Target, bacterial methylglyoxal synthase: MRAPGGIQRPRARFDSGVRTVQTRQRLAIIAHDGKKADLVAFATFNRSRLSEYELVATGATGDLLRDKVGLDVESVTPGPHGGDVQIASRVVEGEVDAVIFLVDPLDKHPHDPDIQTLLRICNVRNVPLATNIATADVLISSPLLEGLRVAS

Starting nanobody: QVQLQESGGGSVQAGGSLTLSCAASGYTEDYPIMGWFRQAPGKENEGVAAITIGSGTTTYADSVKGRFTISRDNAKDTVYLRMNSLKPEDTAIYYCASLELRGGRRDDIDYWGQGTQVTVSS

Structure prediction before any mutation:
């Protein structure tokens, strides 16, 4: 009754030492603890679309996506300032094409990721950012994002 | 242990409506997501709709958006799936499921009902 484990997309093939890189868009995913249930439900029902991306997530979020949804996800290692800082660093370096950061507006826990830094960086780098399920649904279904998957 | 019992299945003409219900017993606070899945003959199991218990956020498969509505009785451990504008392609066994978020990297137990048949004739 349960779907098979993680789904992988083919990487670009290599031949003759010349690399023809076919890159999927790189999607970063973060969720506050209070939004992890929403994320799992969303990802379960959008598994085929999400599997078309190279996924990176914070540790606990990545565990859920792998274990509960069966997606192939790279987890960043938390640094002294948390995994959200590592995601933000990737956005600064141009290594992430879109971000889903599900924010719990009632969460005042000191150790939950702070959206403000990532919001600023995504605005500076012009990287799409979804902060709720409705926006995330639009984002992963958008023809604009689908077109960018091929151009990278 | 959580037990899930579906009801409300049956036969209906295309364009008709049905409402499924799923009653949970033995529920624990570790299962914050309830949802519906379906399996048609010769096809893989697919998700239909889900609702998160805490936020009440709903998610739908593309094939049912605009036609199906999932809801929950706030006072009960009961989830409903209202199915409108039914098509023959909606014919399937519908399963209620409850998903546990607390679980490591192992196969954690998800709870599934026994299923209820929905048949939509043209």
């Amino acid at each position: 009754m349960r779907a098979p484990g993680g789904i992988q997309r083919p990487r670009a093939r290599f031949d003759s030492g010349v690399r023809t890189v076919q890159t999927r868009q790189r999607l970063a995913i973060i969720a506050h603890d209070g939004k992890k249930a929403d994320l799992v439900a969303f990802a379960t029902f959008n598994r085929s679309r999400l599997s078309e991306y190279e996924l990176v997530a914070t540790g606990a979020t990545g565990d859920l996506l792998r274990d509960k949804v069966g997606l192939d996800v790279e987890s960043v290692t938390p640094g002294p300032h948390g995994g959200d800082v590592q995601i933000a660093s990737r956005v600064v370096e141009g290594e992430v094409d879109a971000v889903i950061f599900l924010v719990d507006p009632l969460d005042k826990h000191p150790h939950d990721p702070d959206i403000q830094t990532l919001l600023r960086i995504c605005n500076v780098r012009n990287v799409p950012l979804a902060t709720n399920i409705a926006t995330a649904d639009v984002l992963i279904s958008s023809p604009l994002l689908e077109g960018l998957r091929v151009a990278s | 242990q959580v037990q899930l019992q579906e009801s409300g299945g049956g036969s209906v003409q295309a364009g008709g409506s049905l409402t499924l219900s799923c009653a949970a017993s033995g529920y624990t606070e570790d299962y914050p997501i309830m949802g519906w899945f379906r399996q048609a003959p010769g096809k893989e199991n697919e998700g239909v709709a889900a609702i998160t218990i805490g936020s009440g956020t709903t998610t739908y498969a593309d094939s049912v958006k605009g036609r199906f509505t999932i809801s929950r009785d706030n006072a009960k451990d009961t989830v409903y799936l209202r199915m409108n504008s039914l098509k023959p392609e909606d014919t399937a066994i519908y399963y209620c499921a409850s998903l546990e978020l607390r679980g490591g990297r192992r196969d954690d137990i998800d709870y599934w009902g026994q299923g209820t048949q929905v048949t939509v004739s043209s």

The site was mostly helical. Target Ala37, Val40, Ala41, Phe42 and Phe45 formed a nonpolar surface with Ile133 and Leu64 nearby, bordered by charged residues including Lys36, Asp38 and Lys68. The starting binder covered it with Pro32 and Ile33 of CDR1, Ala50 and Thr59 of CDR2, and Leu101 of CDR3, while its Thr52, Ser55 and Thr57 hydrogen-bonded to target Asp38.

Numbering runs sequentially along each chain and follows no antibody scheme. All structures here were modeled, so every effect on binding is a prediction, not a measurement.

## Step 1: Asp110Ala

Asp110Ala, in CDR3, was predicted to be harmless but brought no gain. Neither side chain made a lasting contact with the target, so removing the charge apparently cost little. The starting design remained the current lead.

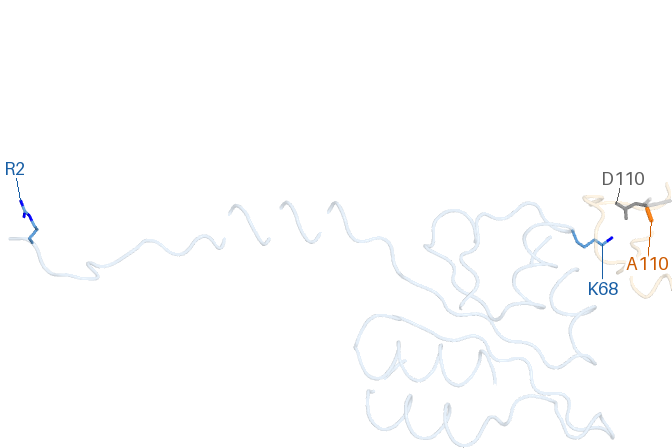
Asp110Ala, with the old side chain in gray, the new one in orange, and target Arg2 and Lys68 in blue. Each close-up shows one of several predicted models, with close polar atoms joined by dashes; only those that persist from model to model count as bonds in the text.

## Step 2: Ile109Lys

The neighboring change, Ile109Lys, was predicted to be helpful and was kept. Neither isoleucine nor lysine held on to the target, but binder Asp110 gained a salt bridge to target Lys68. The benefit may have been indirect, through the way CDR3 presented that aspartate.

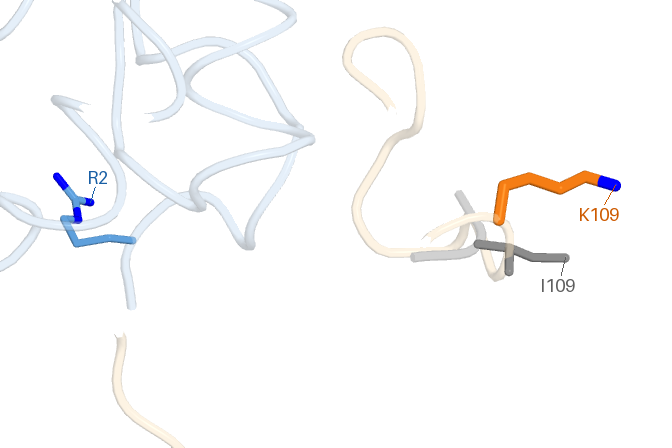
Ile109Lys, shown with target Arg2.

## Step 3: Thr57Asp

In CDR2, Thr57Asp was predicted to be harmful and was dropped. Threonine had hydrogen-bonded to target Asp38 and rested against Ile133. Aspartate lost both interactions and put a negative charge beside Asp38, costs that probably outweighed its new salt bridge to target Lys35.

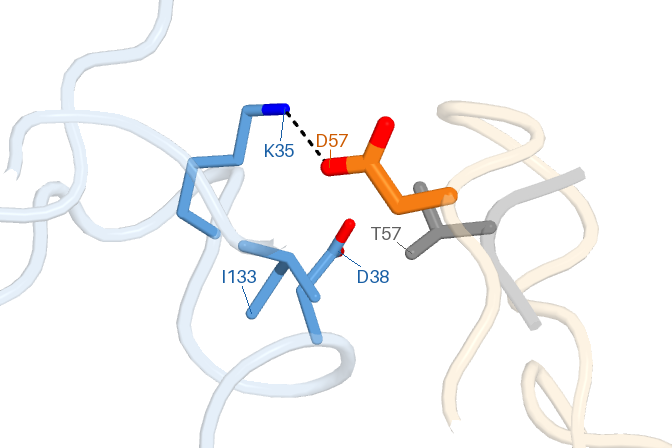
Thr57Asp with target Lys35, Asp38 and Ile133.

## Step 4: Thr59Met

The prediction for Thr59Met, also in CDR2, was neutral, and the current lead stood. Methionine kept threonine's contacts with target Ala41, Phe42 and Phe45 and also reached Ile133. Binder framework residue Phe37 lost contact with target Phe45, however, so gain and loss may have canceled.

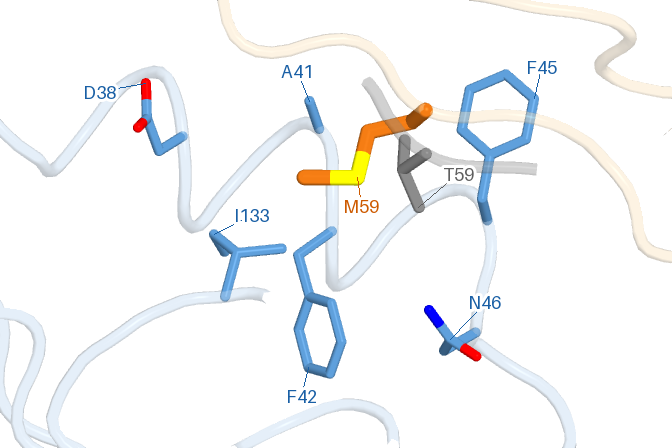
Thr59Met among target Ala41, Phe42, Phe45 and Ile133.

## Step 5: Ile33Val

Ile33Val, in CDR1, was predicted to be very harmful and was discarded. Isoleucine had lain across target Ala37, Val40 and Ala41. Valine, one carbon smaller, touched the alanines but no longer reached Val40. Nonpolar packing depends on a close fit, and the shorter side chain probably left a gap.

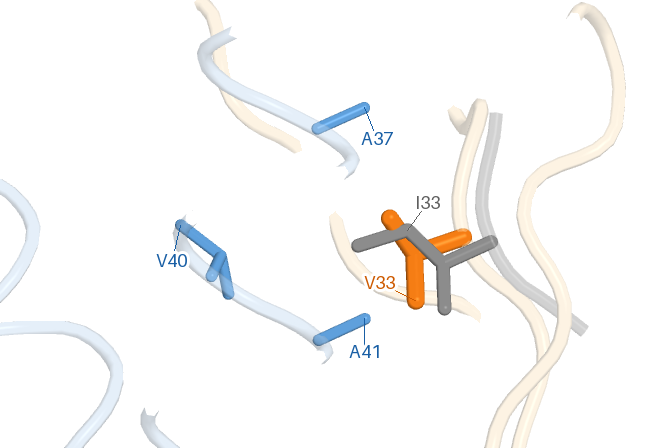
Ile33Val with target Ala37, Val40 and Ala41.

## Step 6: Gly103Asn

A harmful effect was predicted for Gly103Asn in CDR3, so glycine stayed. Asparagine leaned on target Leu64, whereas glycine had no regular partner. The added contact does not explain the loss.

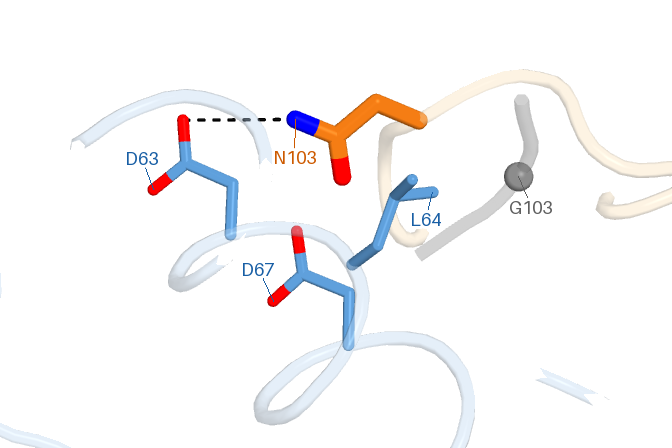
Gly103Asn with target Asp63, Leu64 and Asp67, the old binder overlaid on the new pose.

## Step 7: Thr57Tyr

Thr57Tyr was predicted to be helpful and entered the current lead. Tyrosine gave up the hydrogen bond to target Asp38 but stayed against Asp38 and Ile133, and extended to target Ala41 and Phe42. Covering this nonpolar patch with a broad ring seems to have been worth several losses elsewhere: binder Ile33 left target Ala41, binder Phe37 left target Phe45, and binder Asp62 lost its salt bridge to target Arg49.

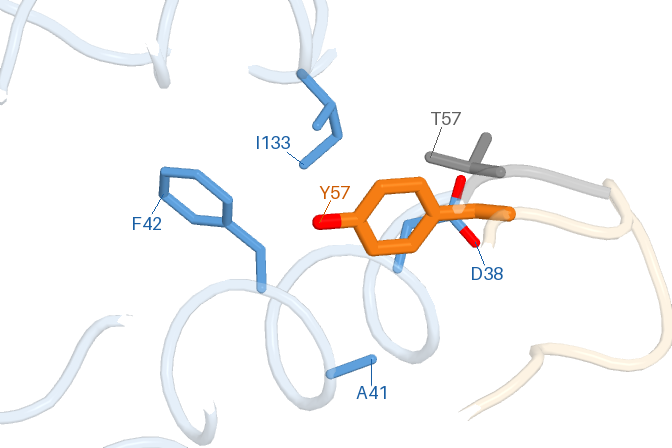
Thr57Tyr with target Asp38, Ala41, Phe42 and Ile133.

## Step 8: Thr52Val

Thr52Val, in CDR2, was predicted to be harmless, with no advantage, and was not kept. Valine resembles threonine in shape but lacks the hydroxyl, so it preserved the packing against target Ala37 and Asp38 while losing the hydrogen bond to Asp38. That bond appeared dispensable.

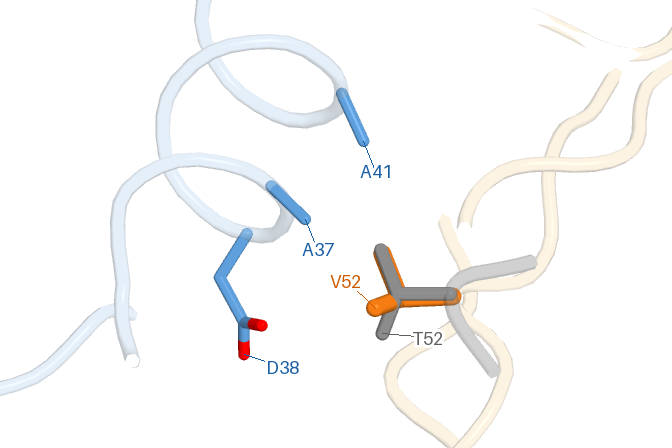
Thr52Val beside target Ala37, Asp38 and Ala41.

## Step 9: Gly103Asp

Gly103Asp came out neutral in the prediction, leaving the current lead unchanged. Like glycine, aspartate formed no persistent target contact. Its tolerance suggests that the earlier asparagine result did not reflect a strict need for glycine here.

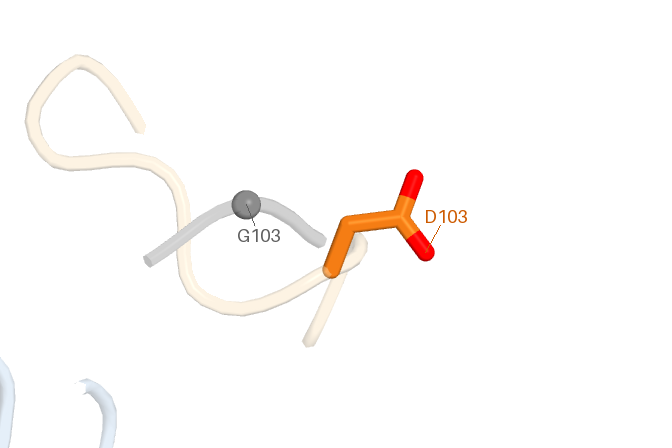
Gly103Asp, with no target residue close enough to be drawn.

## Step 10: Arg106Ile

Further along CDR3, Arg106Ile was predicted to make no real difference, and arginine was retained. Both side chains rested against target Asp67, and the salt bridge from binder Asp62 to target Arg49 returned. Arginine had formed no salt bridge with Asp67, which may be why its charge was not missed.

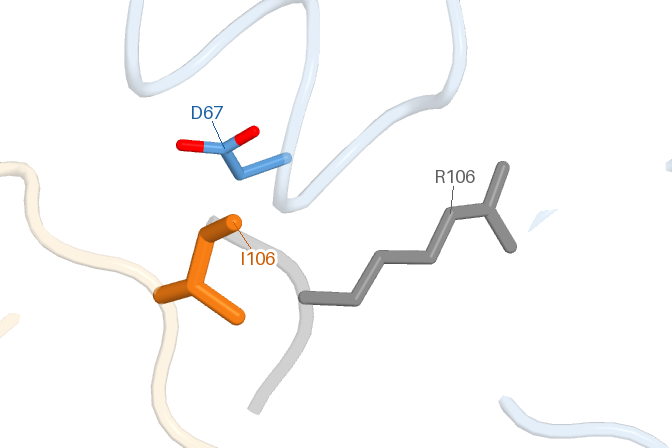
Arg106Ile with target Asp67, the old binder overlaid on the new pose.

## Step 11: Tyr57Ile

Tyr57Ile was predicted to be harmful and was set aside. Isoleucine still met target Asp38 and Ile133 but fell short of Ala41 and Phe42. Binder Asp62 paired again with target Arg49 and binder Leu101 reached target Leu64, without making up the difference. Nonpolar character alone seemed insufficient at position 57.

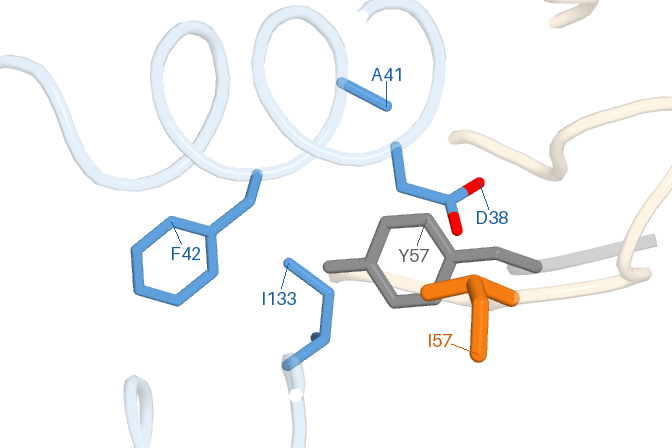
Tyr57Ile with target Asp38, Ala41, Phe42 and Ile133.

## Step 12: Tyr57His

For Tyr57His the predicted effect was very harmful, and tyrosine stayed. Histidine likewise held target Asp38 and Ile133 and lost Ala41 and Phe42. The binder shifted, and its Asp62 regained the salt bridge to target Arg49. A smaller, more polar ring probably suited this nonpolar patch poorly.

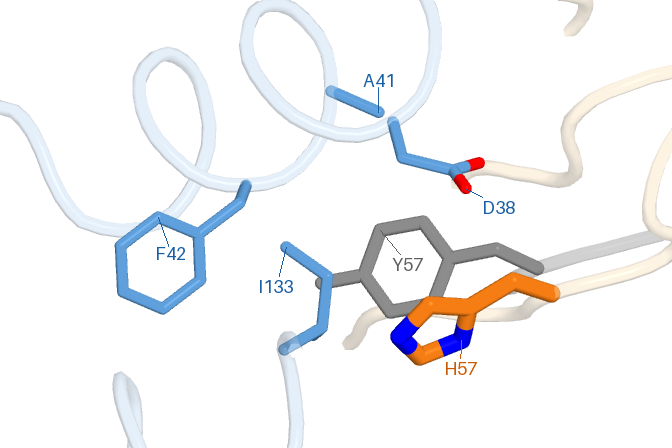
Tyr57His with target Asp38, Ala41, Phe42 and Ile133.

## Step 13: Pro32Ala and Arg105Gly

Together, Pro32Ala in CDR1 and Arg105Gly in CDR3 were predicted to be helpful, and both joined the current lead. Alanine only grazed target Ala37, where proline had packed. Glycine brushed target Lys36 and Leu64, whereas arginine had made no stable contact.

The binder settled into a new position, with its Tyr31 against target Gly34 and its Asp108 packed against and salt-bridged to target Lys68. Freer loops may have allowed these contacts, but neither change can be credited alone.

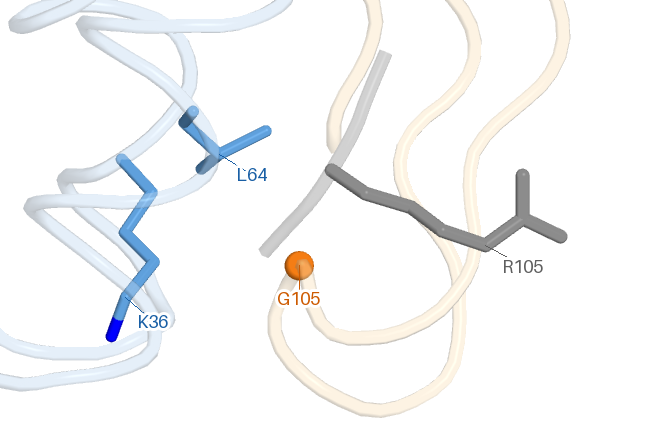
Arg105Gly with target Lys36 and Leu64, the old binder overlaid on the new pose.

## Step 14: Thr52Val and Leu101Ile

Pairing Thr52Val with Leu101Ile was predicted to be harmless but no better, so neither was carried forward. Valine again lacked the hydrogen bond to target Asp38. In CDR3, isoleucine added target Val40 and Leu64 to the Lys36 and Ala37 contacts that leucine made at this stage. The binder moved and its Asp108 lost the salt bridge to target Lys68, so lost polar interactions may have offset the extra packing.

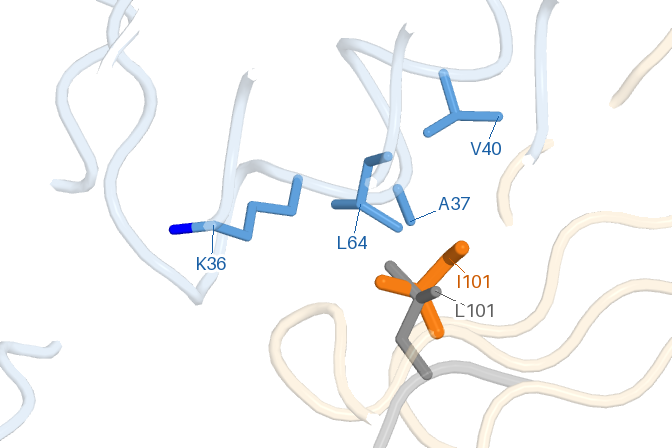
Leu101Ile among target Lys36, Ala37, Val40 and Leu64.

## Step 15: Ser55Ala and Gly105Leu

Ser55Ala with Gly105Leu was predicted to be very harmful, and both were dropped. In CDR2, alanine lost serine's hydrogen bond to target Asp38 and hardly touched that residue. Leucine pressed against target Asp63 and Leu64, where glycine had only skimmed the surface, and the binding position changed. The missing bond, the added bulk or both could have been responsible.

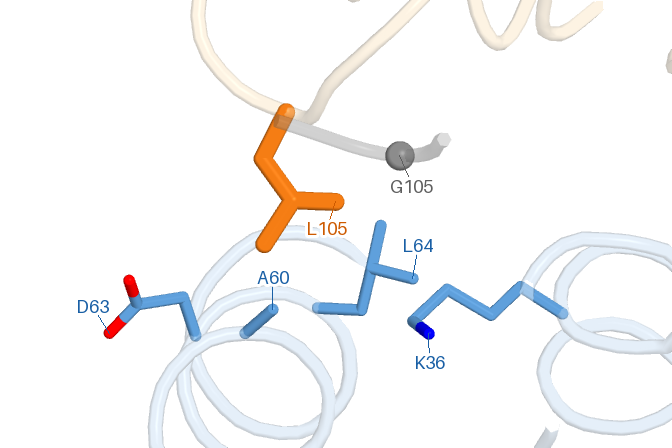
Gly105Leu with target Lys36, Ala60, Asp63 and Leu64.

## Step 16: Ile33Phe

The prediction for Ile33Phe was harmful, so isoleucine remained. Phenylalanine kept target Val40 but exchanged Ala37 for Ala41, while the binder shifted and its Leu99 also met Val40. Taken with the valine result, this suggests that position 33 needed to touch Ala37 and Val40 at once.

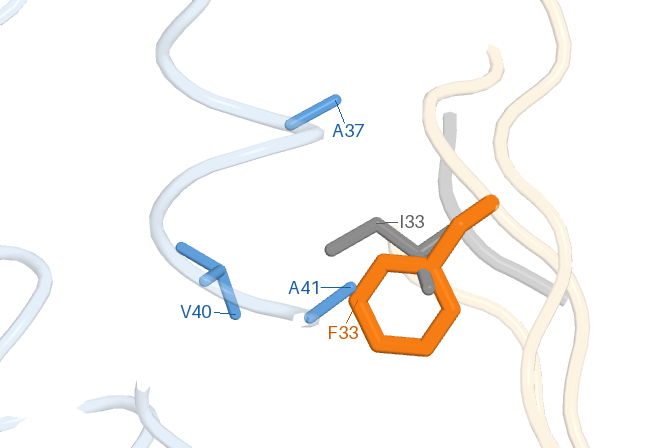
Ile33Phe with target Ala37, Val40 and Ala41, the old binder overlaid on the new pose.

## Step 17: Tyr57Leu

Tyr57Leu was predicted to be harmful and was not adopted. The binder moved, and leucine contacted only target Asp38 and Ile133. As with isoleucine and histidine, the likely cost was the loss of tyrosine's reach to target Ala41 and Phe42.

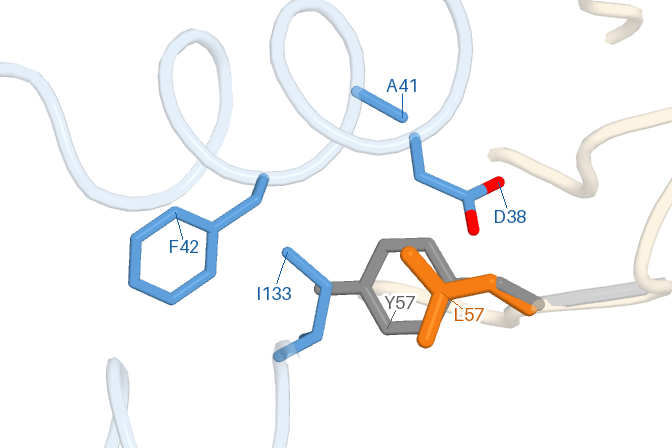
Tyr57Leu with target Asp38, Ala41, Phe42 and Ile133.

## The resulting design

The best design carried Pro32Ala, Thr57Tyr, Arg105Gly and Ile109Lys. It was predicted to be far better than the starting nanobody, and its interface was modeled with confidence.

Final sequence: QVQLQESGGGSVQAGGSLTLSCAASGYTEDYAIMGWFRQAPGKENEGVAAITIGSGYTTYADSVKGRFTISRDNAKDTVYLRMNSLKPEDTAIYYCASLELRGGGRDDKDYWGQGTQVTVSS

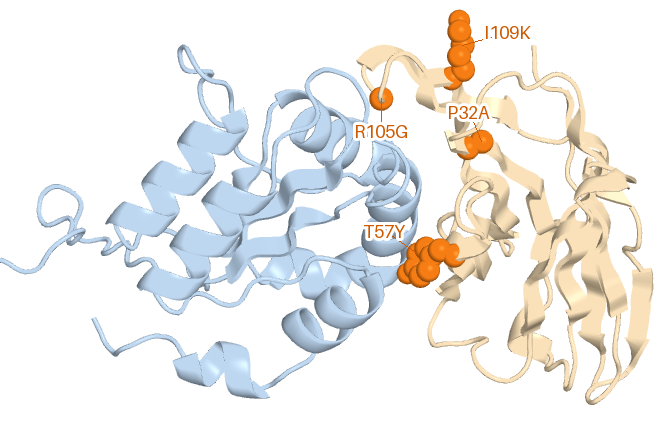
The final complex, with the target in pale blue, the binder in pale orange, and side chains that differ from the start as orange spheres.

## What the predictions favored

The predictions favored side chains that closely fitted the target's nonpolar helical surface. Binder position 57 did best with tyrosine, spanning target Asp38, Ala41, Phe42 and Ile133, and position 33 with isoleucine, bridging target Ala37 and Val40. Binder Ala50, Thr59 and Ala61 covered target Phe45, and binder Leu101 lay against target Lys36 and Ala37.

Polar contacts surrounded this core. Binder Thr52 and Ser55 hydrogen-bonded to target Asp38; the Thr52 hydroxyl was expendable, while Ser55 was never changed alone. Binder Tyr31 hydrogen-bonded to target His109, and binder Arg106 paired with target Asp33. The acidic binder residues Asp108 and Asp110 each gained a salt bridge to target Lys68 in a helpful step that changed other positions.

The predictions disfavored a negative charge at binder position 57, smaller substitutes for its tyrosine, valine or phenylalanine at 33, asparagine at 103, and alanine at 55 combined with leucine at 105. Extra packing near target Leu64 was not enough to improve predicted binding.